The target is a bacterial DUF4180 domain-containing protein.

Target sequence: MTDQTRDIHGVRVLVFNAQGDKLVGERDANIFLSAIWEHEATLAVIPVSRLGDDFLDLRTRIAGEVIQKFVNYQVRLVILGDISAWTSTSKALRDFVYETNRGGSLWFVNDLPELDQKLSAAG

Starting minibinder sequence: GLREEIKVLKEILKFMYDNRVEIIKALKKIARENGTMNDKEVVLAFVKAYDAVHKRLDKVEKELAQ

All structures and binding outcomes here are computed predictions, and none has been measured.

## Design 1: R20I, V47L

Q: Do R20I and V47L make the binder stick better than the starting design, the first reference?

A: No, predicted binding is far worse. In the reference, binder R20 in helix 1 rests against target W37, while V47 in helix 2 nestles among target N30, S34 and Y73. The variant cannot be placed reliably, so neither mutation can be singled out.

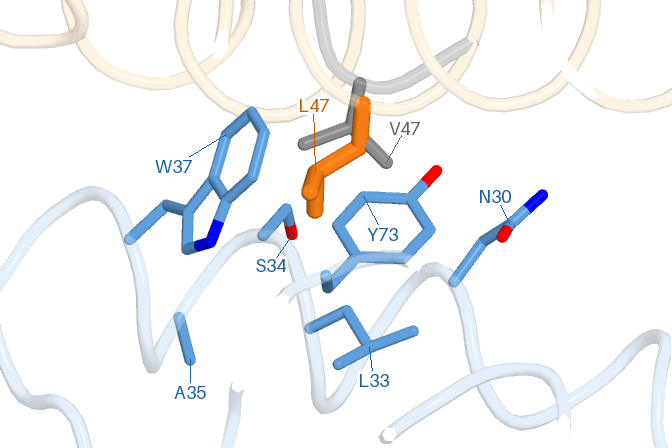
V47L overlaid on the reference pose near target N30, S34 and Y73, with the old side chain gray, the new one orange and target residues blue. These views use one predicted model apiece and draw its polar contacts as dashes; the text follows the consensus of the predictions, so the two can differ.

## Design 2: K55Q

Q: Does the K55Q variant hold onto the target as well as before?

A: Yes, it is predicted to hold about as well. Binder K55 in helix 2 only grazes target E26, and glutamine finds no lasting partner, so there is probably little to lose. The reference stays.

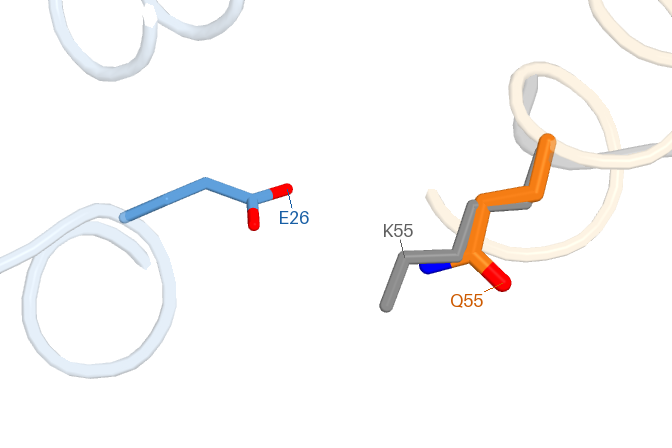
K55Q beside target E26.

## Design 3: Y17D

Q: Does Y17D hurt binding?

A: Yes, it is predicted to hurt, and it is dropped. Binder Y17 in helix 1 lies against target W37 and Q74, whereas aspartate merely brushes Q74. Binder V47 gains contact with W37, but H54 loses its hydrogen bond to the backbone of target N72. A short, charged side chain probably covers the tryptophan poorly.

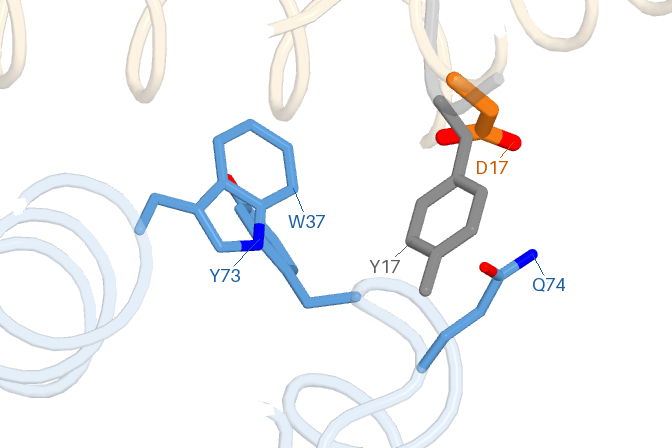
Y17D with target W37, Y73 and Q74.

## Design 4: V47D, D51Q

Q: Do V47D and D51Q reduce the binder's hold?

A: Yes, the predicted hold is greatly reduced, and no dependable binding arrangement emerges. V47D puts a charge where valine fits against target N30, S34 and Y73, and D51Q removes a salt bridge from helix 2 to target K69. Either could be costly, and neither is kept.

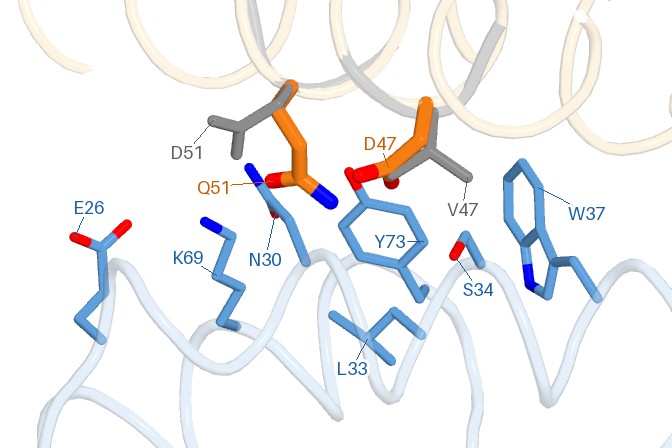
V47D and D51Q overlaid on the reference pose near target N30, S34, K69 and Y73.

## Design 5: V21N

Q: Should V21N be considered a gain-of-binding variant?

A: Yes, it gains predicted binding and becomes the reference. Valine and asparagine at this helix 1 position both sit against target E40, so the contacts do not explain the gain. A polar amide may simply be a better neighbour for a carboxylate.

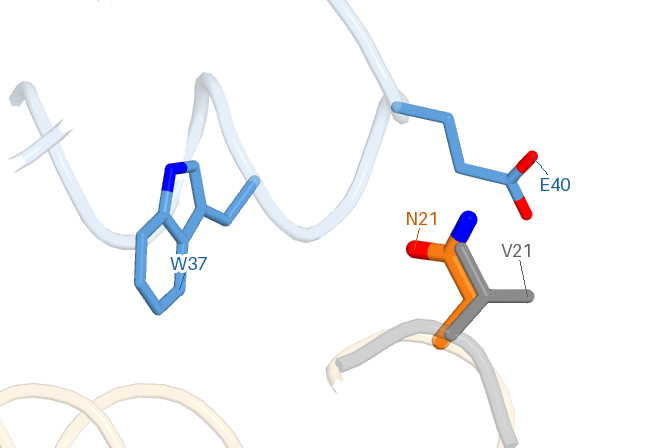
V21N with target W37 and E40.

## Design 6: Y17F, N21V, H54L

Q: What are Y17F, N21V and H54L likely to do to binding?

A: They are predicted to diminish it sharply, and all are discarded. Binder F17 still meets target W37 and Q74, and V21 still meets target E40. In helix 2, L54 keeps histidine's contact with target N72 and adds Y73, to which binder D51 gains a hydrogen bond. These contacts leave the loss unexplained, though undoing V21N probably contributes.

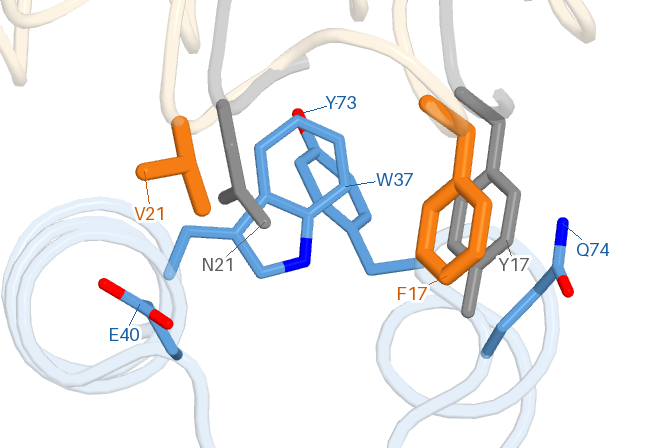
Y17F and N21V with target W37, E40, Y73 and Q74.

## Design 7: K40E, V43I, L44M

Q: Do K40E, V43I and L44M, all in helix 2, make the binder stick better?

A: No, predicted binding stays roughly where it was, and the reference stands. Binder K40E removes a salt bridge to target E38, and binder K28 loses its own. I43 touches target S34 and E38 as valine does, while M44 keeps target N30 and trades S34 for I31. The bridges may be dispensable, or the larger side chains may compensate.

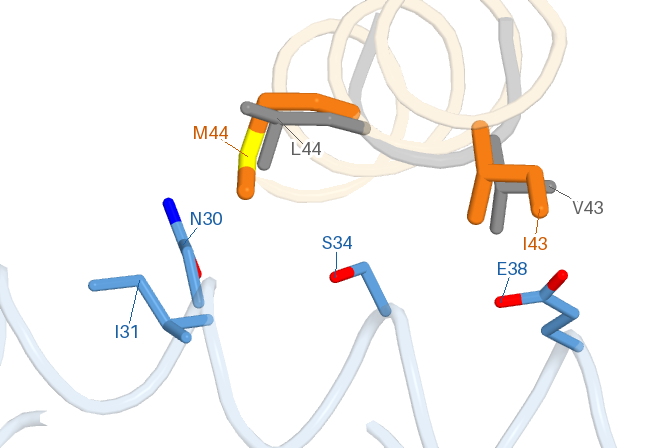
L44M and V43I with target N30, I31, S34 and E38.

## Design 8: R20Y, V43A, Y50F

Q: With R20Y, V43A and Y50F, does the binder hold on as well as before?

A: No, it is predicted to hold far less well, so the set is dropped. Binder Y20 still meets target W37, but the small A43 no longer reaches target S34. F50 in helix 2 stays against target W37 and Y73, yet lacks the hydroxyl that bonds to the N72 backbone. The bridge from binder K40 also goes, and new contacts from binder Y17 and V47 apparently do not compensate. No single cause is isolated.

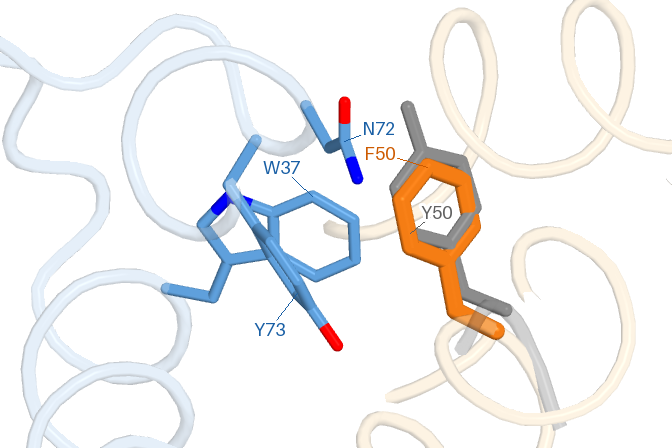
Y50F with target W37, N72 and Y73.

## Design 9: K28G, Y50H

Q: Do K28G and Y50H hurt binding?

A: Yes, predicted binding suffers badly, and neither is kept. With no trustworthy complex, the reasons are guesses. Glycine removes the salt bridge to target E38 and may loosen helix 1, while histidine may be too short to replace tyrosine against target W37, Y73 and the N72 backbone.

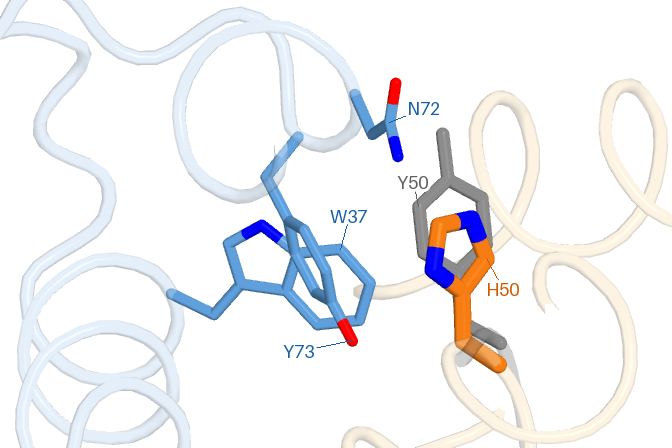
Y50H with target W37, N72 and Y73.

## Design 10: N21K

Q: Does N21K reduce how well the binder holds on?

A: Yes, the predicted hold is reduced, so N21 stays. Like asparagine, lysine lies against target E40, but it forms no salt bridge despite the opposite charge. Binder K40 also loses its bridge to target E38, though design 7 tolerates that loss, so the cause is uncertain.

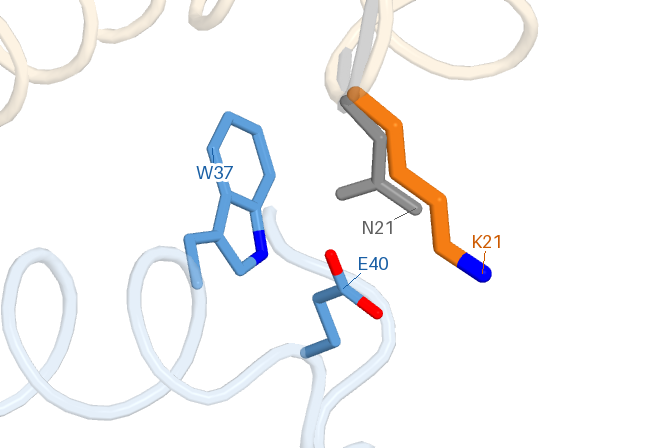
N21K with target W37 and E40.

## Design 11: K40I, K48V

Q: Should K40I with K48V be considered a gain-of-binding variant?

A: No, it loses a great deal of predicted binding and is set aside. Binder I40 gives up the bridge to target E38, while position 48 in helix 2 only skims target N30 before and after. Binder K55 gains a bridge to target E26 but nears the like-charged K69. Greasy, beta-branched residues may suit these peripheral helix positions poorly.

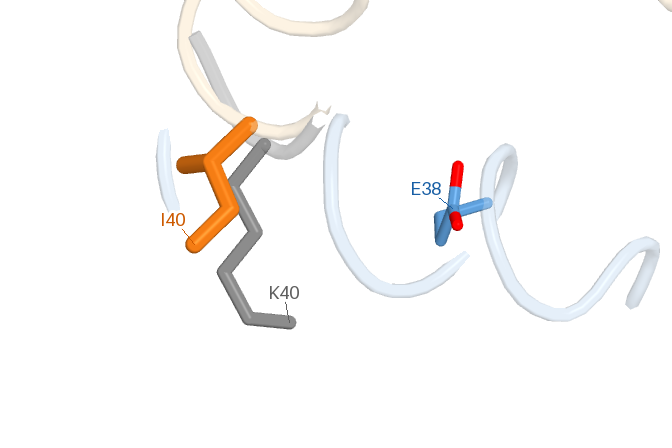
K40I beside target E38.

## Design 12: L44Q

Q: What is L44Q likely to do to binding?

A: Next to nothing, by prediction, and the reference is unchanged. Binder L44 leans on target N30 and S34, whereas glutamine just grazes S34. The bridge from binder K40 to target E38 disappears too, suggesting that neither it nor the leucine is essential.

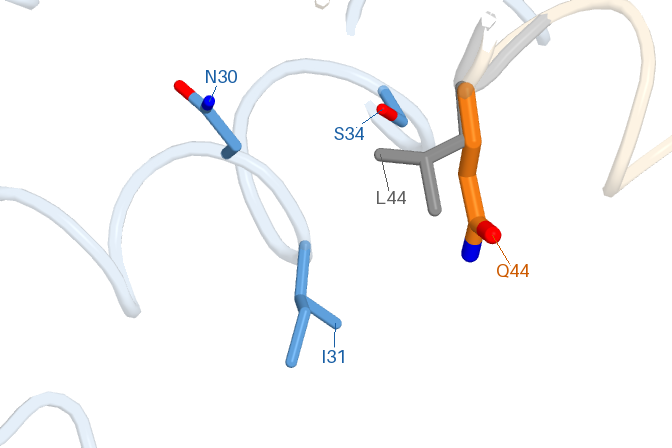
L44Q with target N30, I31 and S34.

## Design 13: N21Y, K40S

Q: Do N21Y and K40S make the binder stick better?

A: Yes, predicted binding improves, and this becomes the reference. Binder Y21 keeps target E40 and also reaches W37, while S40 replaces the salt bridge to target E38 with a hydrogen bond. Binder I24 and V47 now touch W37 too, and D51 settles against target K69. Fuller burial of the tryptophan is a plausible reason, though the mutations are not tested separately.

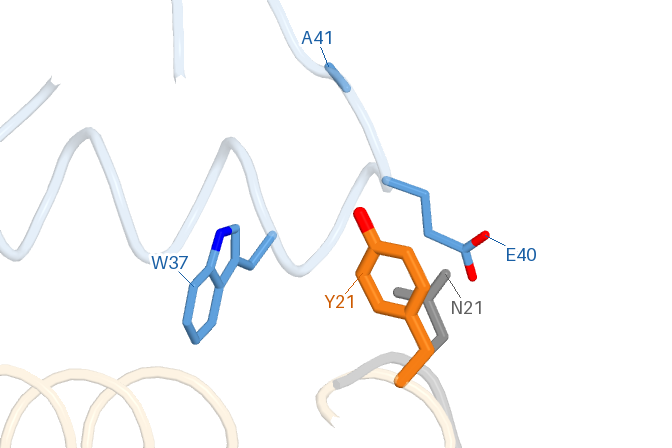
N21Y with target W37, E40 and A41.

## Design 14: Y17L, H54E

Q: Does the variant with Y17L and H54E hold on as well as before?

A: Yes, about as well in the prediction, so the reference stays. Binder L17 keeps target W37 and Q74 and adds Y73, and E54 hydrogen-bonds to target N72 where histidine rests against it. Among other shifts, binder R20 gains a hydrogen bond to target Q74 while Y50 loses its bond to the N72 backbone. Gains and losses may cancel.

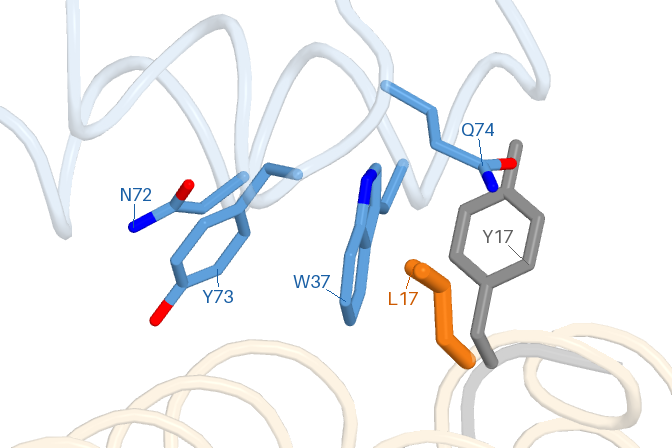
Y17L with target W37, N72, Y73 and Q74.

## Design 15: Y17L

Q: Does Y17L alone hurt binding?

A: No, predicted binding is essentially unchanged, and the reference keeps Y17. Leucine preserves the contacts with target W37 and Q74, though binder D51 sits less snugly against target K69. Set beside Y17D, this suggests that position 17 needs nonpolar bulk more than an aromatic ring.

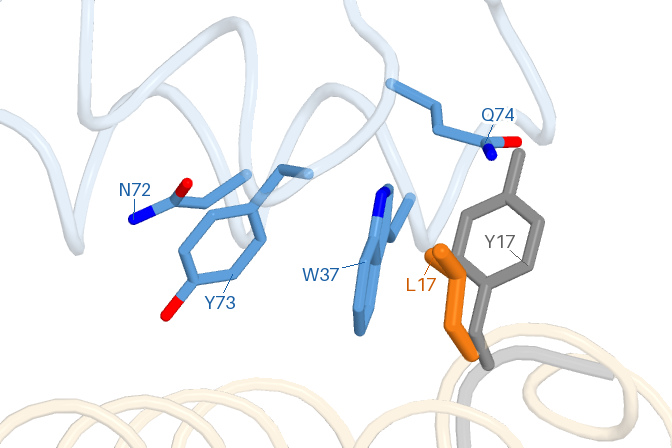
Y17L near target W37, N72, Y73 and Q74.

## Design 16: Y17L, D39E, K48N

Q: Do Y17L, D39E and K48N reduce the binder's hold?

A: No, the predicted hold becomes firmer, and all three are kept. Binder L17 again meets target W37 and Q74. In helix 2, E39 loses aspartate's faint contact with target E38, while N48 hydrogen-bonds to target N30, which lysine only skims. Binder K28 and D51 close in on target E38 and N30 respectively, while binder S40 releases E38 and V47 leaves W37. Since Y17L alone is neutral, the gain probably involves the other mutations, perhaps through the new bond from N48.

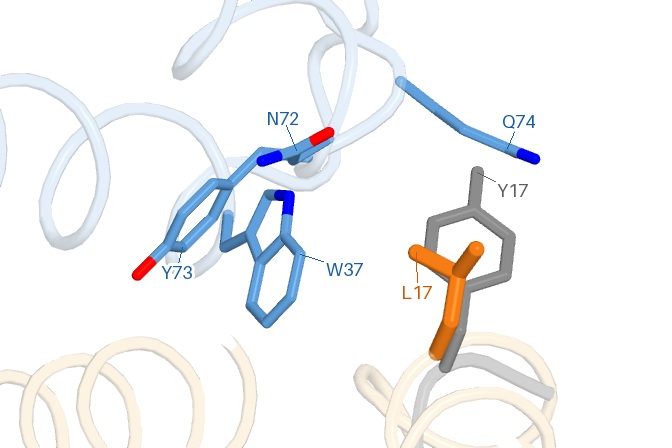
Y17L alongside target W37, N72, Y73 and Q74.

## The overall best

Design 16 is the best, with far better predicted binding than the start and a confidently modelled interface. It carries Y17L, V21Y, D39E, K40S and K48N.

Final sequence: GLREEIKVLKEILKFMLDNRYEIIKALKKIARENGTMNESEVVLAFVNAYDAVHKRLDKVEKELAQ

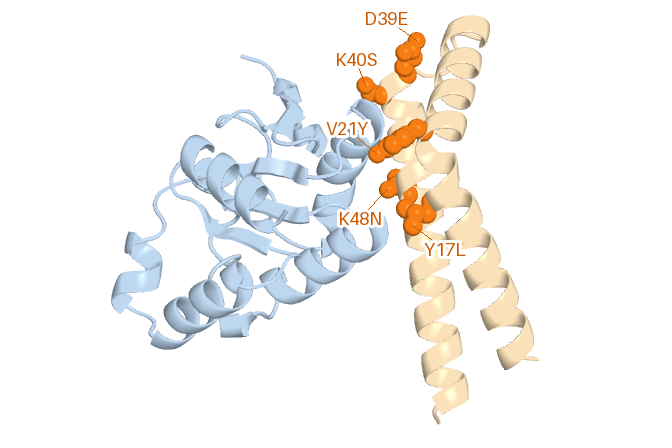
The final complex, with the target pale blue, the binder pale orange and side chains that differ from the start as orange spheres.

## What this target wants

The predictions favor surrounding target W37 with bulky side chains, here binder L17, R20, Y21, I24, F46 and Y50. Position 17 accepts leucine or tyrosine. At 21, asparagine beats valine and lysine, and tyrosine does better still when paired with K40S.

Along helix 2, they favor keeping valine at 47 against target N30, S34 and Y73, tyrosine at 50 against W37 and Y73, and aspartate at 51 opposite K69. Every design altering these positions fares far worse, although each carries more than one mutation. Small polar residues appear to suit binder positions 40 and 48, while 44 and 55 tolerate glutamine.

The predictions argue against aspartate at binder position 17, lysine at 21, and nonpolar, beta-branched residues at 40 and 48 together. They also caution against relying on charge pairing alone, since the salt bridge from binder K40 to target E38 appears dispensable.